# Side-chain swaps in a nanobody against YwlE

The target was the bacterial low molecular weight protein-tyrosine-phosphatase YwlE.

Target sequence: MNFLFICSKNQWRSPTAERIFGSHIGIHTRSAGTSRNARHSVNHADIEWADLIFVMEHKHKKHLAQYFGNLLSTKTVIVLDISDDYGYMDDELIEILTLSVSPYLPSLEPTT

Starting nanobody, numbered sequentially along the chain: QVQLVESGGGLVQAGGSLRLSCAASGFTFSKYYFAWYRQAPGKQRELVAAILSGGGTRYADFVKGRFTISRGNAKNTVYLQMNSLSVEDTAVYYCATLMLSDDLYLTFYWGQGTQVTVSS

Predicted structure:
């Protein structure tokens, strides 16, 4: 499954998500930003590639709808509600990301 | 070994309350977040509530202030207080934690679940 993570500048939140979920078997990850000054600005190919789109805030979903409307209408977009308060690989950010994204991961083991 | 054991489920009438418990062992309890998930027949497992290692809490939108997650670090136990229950809350409730290894591998640990049944 292809997961696309979106924040504004693609510096902290979305690259953290890309990193920690990219090691999961059966998952391929990308990250991008909505800003023209982002490390990687989200493009049409990213949206087409994605099976699930995770955005950090509601404003990111609004941006994607504005610029990619028709293409986005066929995609599932999940808003994580993660504020811009975290650096790359921040421990609390990792906890919040794993909490919010884990229900969408394929075949999680019950107990060990 | 990591072990999570849920209890406190049962049959309750709509409008009633239940308190779920999750006893944790085999790891440093205070270091990790905990979450309650639920799964109704024919539905996907969904997040209900979480309590972060730093004490912050998050709730699913459908909770609407009816449930409260808490942790008792002295008892290595996570709680879910469920009030104003409706038939739509009927599900198996699972306690979970997620551990990120030094190599960035995610390992999800679940309990066996406790059944909550809300009758009208």
């Amino acid at each position: 499954m292809n997961f696309l993570f979106i924040c504004s500048k693609n510096q902290w939140r979305s690259p953290t998500a890309e990193r920690i979920f990219g090691s999961h078997i059966g998952i391929h990850t990308r990250s991008a930003g909505t800003s023209r000054n982002a490390r990687h600005s989200v493009n049409h190919a990213d949206i087409e590639w994605a099976d699930l789109i995770f955005v950090m805030e509601h404003k990111h979903k609004k941006h994607l709808a504005q610029y990619f409307g028709n293409l986005l209408s066929t995609k599932t977009v999940i808003v994580l509600d993660i504020s811009d308060d975290y650096g790359y690989m921040d421990d609390e950010l990792i906890e919040i990301l794993t909490l919010s994204v884990s229900p969408y991961l394929p075949s999680l083991e019950p107990t060990t | 070994q990591v072990q999570l054991v849920e209890s406190g489920g049962g049959l309750v009438q709509a409008g009633g309350s239940l308190r779920l418990s999750c006893a944790a062992s085999g790891f440093t309890f205070s270091k990790y977040y905990f979450a309650w998930y639920r799964q109704a027949p024919g539905k996907q497992r969904e997040l209900v509530a979480a309590i972060l290692s730093g004490g912050g809490t998050r709730y699913a939108d459908f909770v609407k202030g009816r449930f409260t997650i808490s942790r008792g670090n002295a008892k290595n136990t996570v709680y879910l207080q469920m009030n104003s229950l409706s038939v739509e809350d009927t599900a198996v409730y699972y306690c979970a934690t997620l551990m990120l290894s030094d190599d960035l591998y995610l390992t999800f640990y679940w309990g066996q679940g406790t059944q909550v049944t809300v009758s009208s």

Every structure and outcome here was predicted by computer, not measured in an assay.

## Trial 1: K31→R/R58→Y/L106→F

These swaps changed one residue in each of the binder's loops: CDR1, CDR2 and CDR3. The starting design had no reliable pose, so the old contacts were unknown. The binder bearing the swaps was predicted to underperform the start, which remained the current lead. The variant could not be placed either, leaving the loss unexplained.

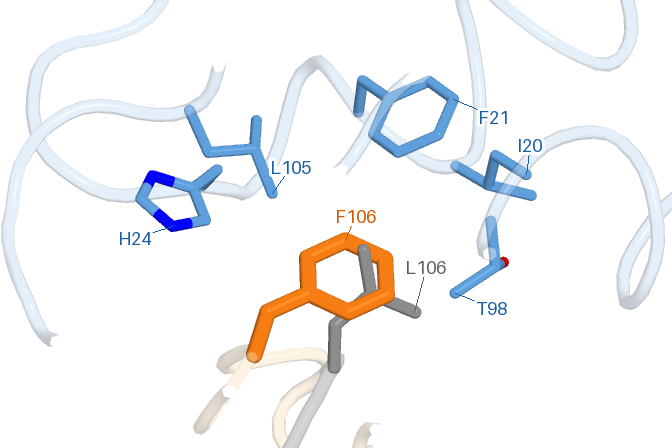
The L106→F swap, with the old side chain in gray, the new in orange, and target residues including I20, F21 and T98 in blue. Throughout, dashed lines are the polar contacts of just the one model drawn; the description keeps to bonds found in a majority of the models.

## Trial 2: G56→R

Binder G56 in CDR2, with no side chain and no known contacts, became arginine. Predicted binding by this variant surpassed that of the current lead, and the swap was kept. R56 formed a salt bridge with target E92 and a hydrogen bond to target Y86. A long, positive side chain reaching an acidic partner probably helped anchor the loop.

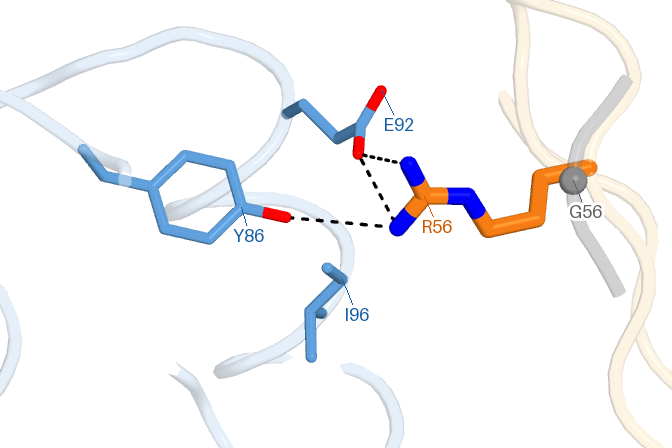
G56→R with target Y86, E92 and I96.

## Trial 3: Y32→R/R56→I/F108→R

Binder Y32 in CDR1 grazed target E95, and R56 held target E92 and Y86. In CDR3, F108 lay against target S102 and L108, its backbone hydrogen-bonded to target T111. With these swaps applied, contact with the target was expected to weaken, and they were dropped. No dependable pose remained. Losing the salt bridge was one plausible cause, although any of the swaps could have contributed.

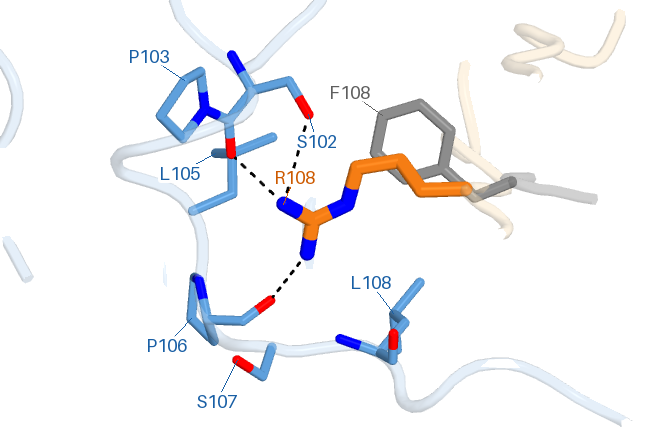
F108→R with target residues including S102, P103 and L108.

## Trial 4: F108→M

Here only the binder ring resting on target S102 and L108 was replaced. The computed effect was unfavorable for binding, so phenylalanine stayed. The variant's placement was uncertain. Methionine is hydrophobic but flexible, which suggested that the ring's flat, rigid shape mattered as well as its greasiness.

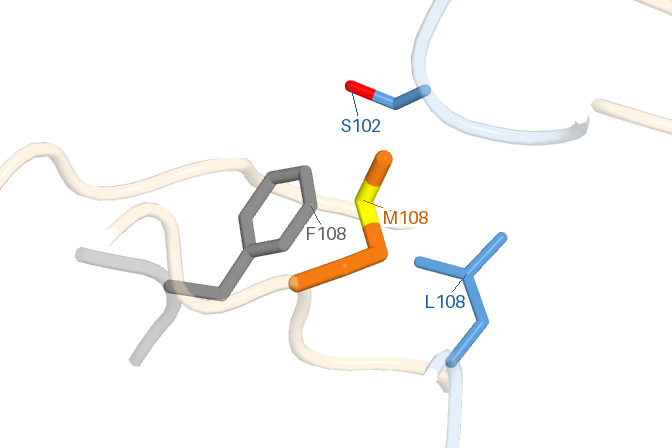
F108→M with target S102 and L108.

## Trial 5: L104→D

Binder L104 in CDR3 leaned on target R19 and hydrogen-bonded through its backbone to target S23. The binder bearing L104→D was predicted to underperform the current lead by a wide margin. It had no clear pose. Aspartate might seem a natural partner for arginine, but leucine probably used the nonpolar part of that long side chain, a role that a short, charged group fills poorly.

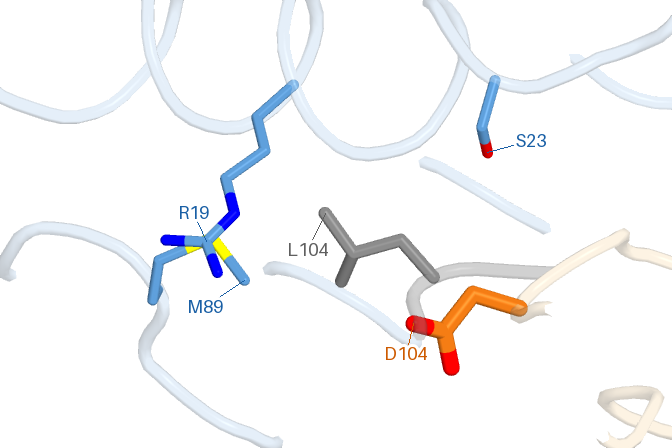
L104→D with target R19, S23 and M89.

## Trial 6: L52→V/L100→I/L104→Y

Binder L52 in CDR2 rested on target E92 and I96, while L100 and L104 in CDR3 met target I20 and R19, respectively. Modelled binding by the variant trailed far behind that of the current lead, so all three leucines stayed. No new contacts could be assigned. The replacements all offered nonpolar surface, so altered shape may have been the problem, though no single swap could be blamed.

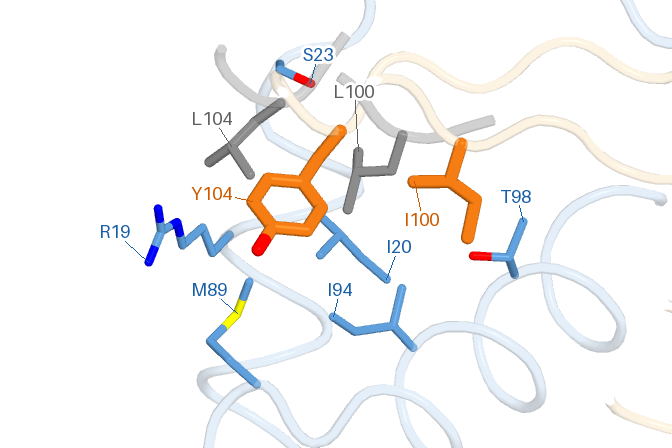
L104→Y and L100→I with target residues including R19, I20 and S23.

## Trial 7: Y33→T/R58→G/F108→Y

Binder Y33 in CDR1 covered target E95, T98 and L99. Binder R58 in CDR2 hydrogen-bonded to target S100, and F108 met target S102, L108 and T111. With the swaps applied, contact was expected to weaken sharply, and none was kept. The pose became unreliable. Trimming two large side chains may have removed useful surface, and the added hydroxyl may have been costly to bury.

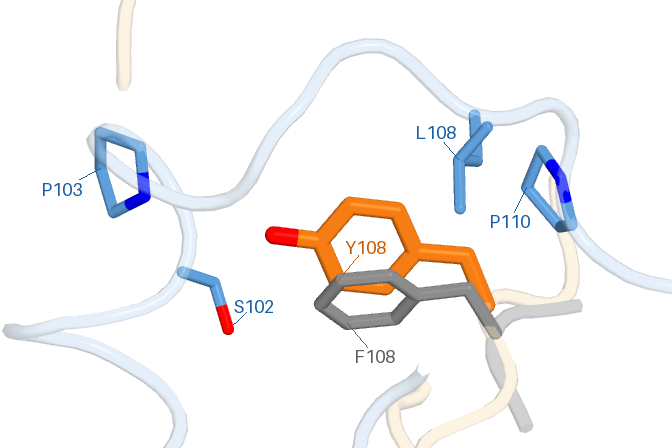
F108→Y with target S102, P103, L108 and P110.

## Trial 8: A35→V

Binder A35 in CDR1, which only brushed target L99, became valine. The predicted effect was strongly favorable for binding, and this variant became the current lead.

V35 still only brushed that leucine, so its own contacts did not explain the gain. Elsewhere, binder Y33 gained a hydrogen bond to the target L99 backbone, binder L106 settled on target T98, and binder W110 paired backbones with target T111. Binder L104 lost its bond to target S23. The extra bulk may have adjusted how the neighboring residues sat.

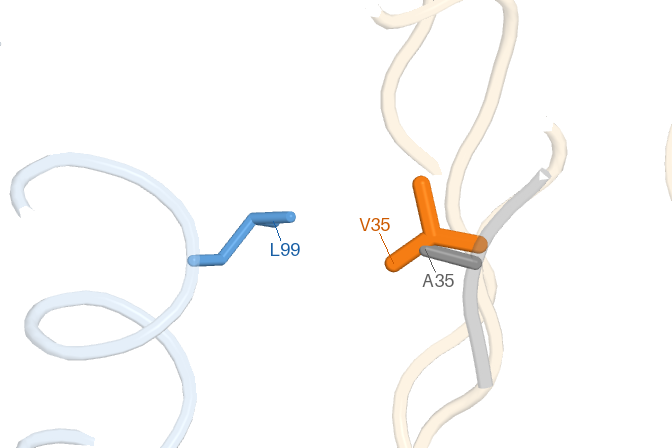
A35→V with target L99.

## Trial 9: F108→N

Binder F108 now lay along target L108, E109 and P110, with a hydrogen bond between its backbone and that of target T111. The binder bearing F108→N was predicted to fall far short of the current lead. N108 only skimmed target L108 through P110, and binder Y33 lost its hydrogen bonds to target T98 and L99. A small polar amide apparently could not replace the ring's broad surface.

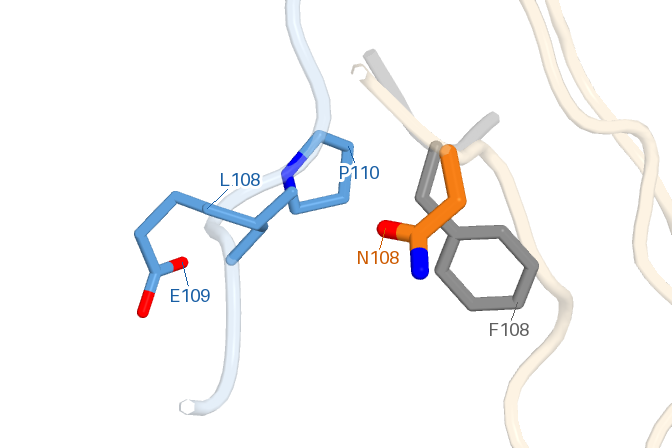
F108→N with target L108, E109 and P110.

## Trial 10: Y33→P

Binder Y33 pressed against target E95 and L99 and hydrogen-bonded to target T98 and the L99 backbone. Predicted binding by the proline variant trailed that of the current lead by a large margin.

P33 retained only target E95. Binder Y37 and R58 found new contacts, but binder A50 and L100 left target L99 and I20, and F108 lost its bond to target T111. Removing the tyrosine ring with nothing to compensate probably left the target helix poorly covered.

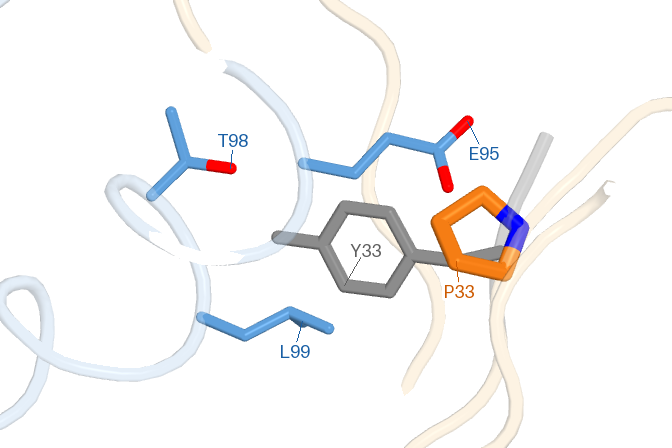
Y33→P with target E95, T98 and L99.

## Trial 11: Y33→P/F34→M/F108→E

Binder Y33 held target E95, T98 and L99, its neighbor F34 had no consistent target contact, and F108 lined target L108 through T111. With these swaps applied, contact was expected to weaken, so the current lead stood.

P33 met target E95 and L99, while E108 touched target L108 and hydrogen-bonded to target S102. Binder R58 gained target L80, D81 and I96. These contacts apparently did not make up for the lost rings, though the swaps' separate effects were unclear.

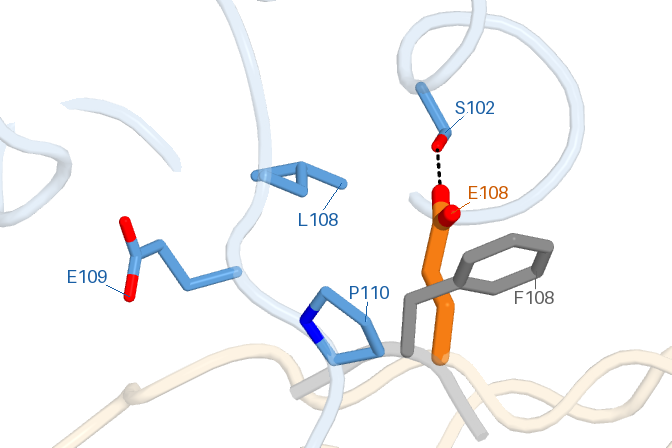
F108→E with target S102, L108, E109 and P110.

## Trial 12: F108→E

This trial made the glutamate swap alone, replacing the binder ring that lined target L108, E109 and P110. The modelled effect was strongly unfavorable for binding. E108 still touched target L108 and made hydrogen bonds with target T111 and the E109 backbone, but binder Y109 lost target T111. Reduced packing, and perhaps a negative charge beside target E109, seemed to outweigh the new polar contact.

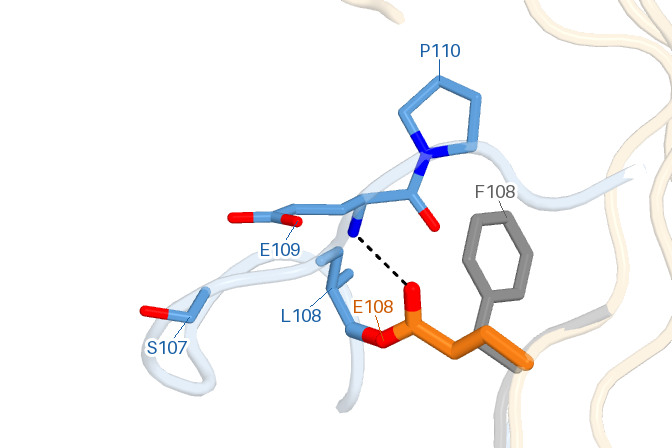
F108→E with target S107, L108, E109 and P110.

## Trial 13: Y33→P/S53→T/T107→S

Binder Y33 engaged target E95, T98 and L99, S53 in CDR2 hydrogen-bonded to target E95, and T107 in CDR3 grazed target T111. The binder bearing these swaps was predicted to underperform the current lead.

T53 preserved serine's bonds, P33 met target E95 and L99, and S107 had no lasting contact. Binder framework residues Y37 and Q44 reached target P103 and Y104. The missing tyrosine was again a likely cost, but neither companion swap could be credited with making the drop milder than in trial 10.

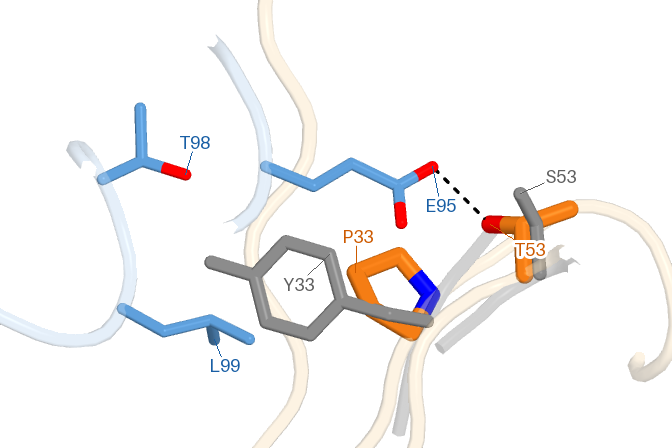
Y33→P and S53→T with target E95, T98 and L99.

## Trial 14: L52→I/L104→I/F108→Y

Binder L52 sat on target E92 and I96, L104 on target R19, and F108 along target L108 through T111. Computed binding by the variant lagged far behind that of the current lead, and the swaps were dropped. No trustworthy pose emerged. Shifting a methyl branch or adding a hydroxyl looks conservative, so the loss hinted at a close fit at one or more of these sites.

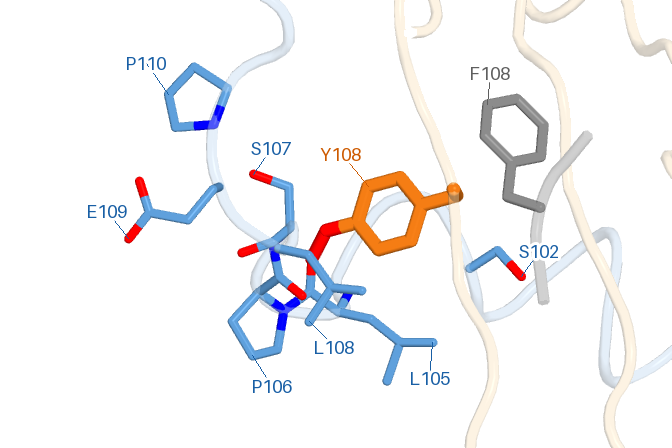
F108→Y with target residues including S102, L108, E109 and P110.

## Trial 15: Y33→P/V35→A/L98→F

Binder Y33 covered target E95, T98 and L99, V35 brushed target L99, and L98 in CDR3 lightly touched target T98, S102 and L108. With these swaps applied, contact was expected to strengthen, and the variant became the current lead.

The pose shifted. F98 packed against target E95, T98 and L99, P33 against target E95, and A35 against target L99. Binder Y37 gained hydrogen bonds to target S102 and the L99 backbone and rested on target P103, while the losses included the bond from binder R56 to target Y86. The new ring plausibly took over the surface that tyrosine had vacated, although the gain belonged to the swaps as a set.

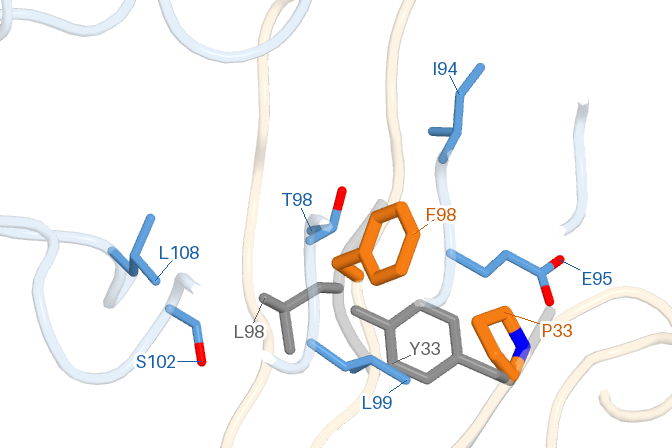
L98→F and Y33→P with target residues including E95, T98 and L99.

## Trial 16: L52→R

Binder L52, still resting on target E92 and I96, became arginine. The predicted effect was strongly unfavorable for binding, so leucine stayed. R52 touched target E92, E95 and I96 and formed a salt bridge with E92. However, binder A35 left target L99, and binder S53 lost its backbone bond to target E95. The longer side chain may have displaced its neighbors to reach a charge already paired with binder R56.

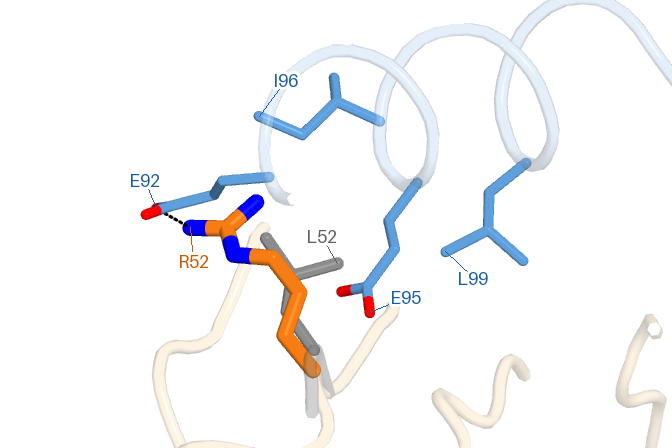
L52→R with target E92, E95, I96 and L99.

## Trial 17: A35→V

Binder A35 now sat against target L99. The binder bearing A35→V was predicted to underperform the current lead, so alanine stayed. V35 kept that contact, and binder A50, R56 and L100 gained others, but binder Y37 lost its hold on target L99, S102 and P103. The swap that had helped in trial 8 perhaps crowded an interface that now contained binder F98.

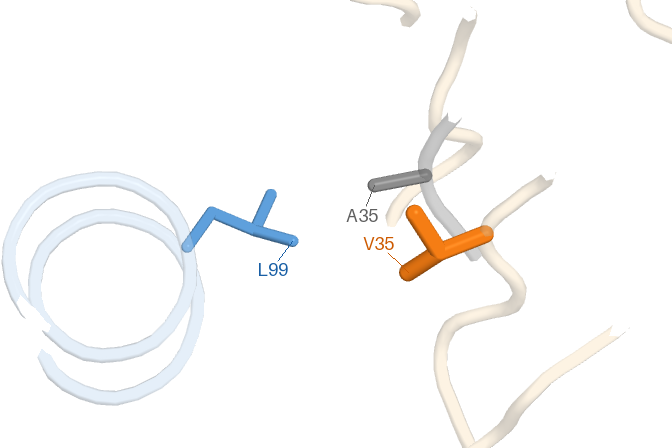
A35→V beside target L99.

## Trial 18: L106→I

Binder L106 in CDR3 lay against target F21 and T98. Predicted binding by the isoleucine variant resembled that of the current lead, which was retained. I106 touched the same residues, suggesting that this patch accepted either branching pattern.

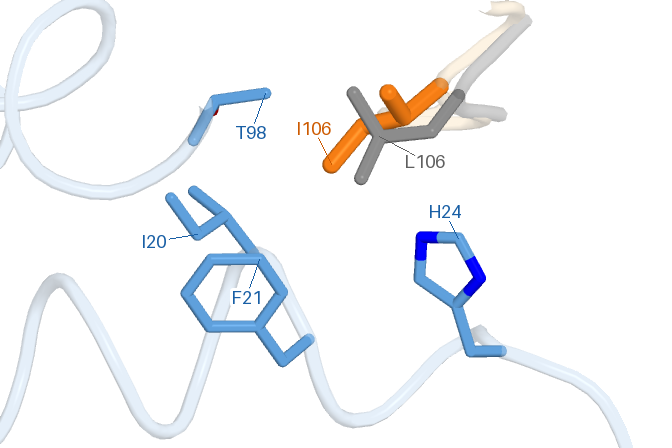
L106→I with target I20, F21, H24 and T98.

## The final design and what YwlE wants

The best design overall came from trial 15. It differed from the start by Y33→P/G56→R/L98→F and was predicted to bind far better, with a confidently modelled interface.

Final sequence: QVQLVESGGGLVQAGGSLRLSCAASGFTFSKYPFAWYRQAPGKQRELVAAILSGGRTRYADFVKGRFTISRGNAKNTVYLQMNSLSVEDTAVYYCATFMLSDDLYLTFYWGQGTQVTVSS

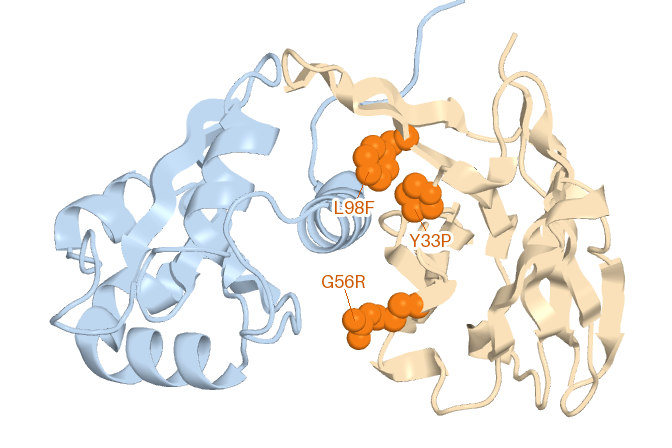
The final complex, with the target in pale blue, the binder in pale orange and the side chains that differ from the start as orange spheres.

The predictions favored an aromatic ring over the target's helical residues E95, T98 and L99, supplied by binder Y33 or, in the best design, by F98 alongside compact P33 and A35. Nearby, they favored arginine at binder position 56 to pair with target E92, and leucine at 52 against target E92 and I96. The hydroxyl of binder S53 held target E95, R58 bonded to the backbone of target L80 and D81, and framework Y37 and Q44 extended the interface to target S102 through Y104.

In CDR3, the predictions favored phenylalanine at binder position 108, against target L108, and leucine at 104, against target R19. Position 106 accepted leucine or isoleucine.

They disfavored methionine, asparagine or glutamate at binder position 108, aspartate at 104, arginine at 52, and removing the ring at 33 without compensation. An opposite charge nearby was not enough to justify giving up hydrophobic packing, and the preferred size at position 35 depended on the residues around it.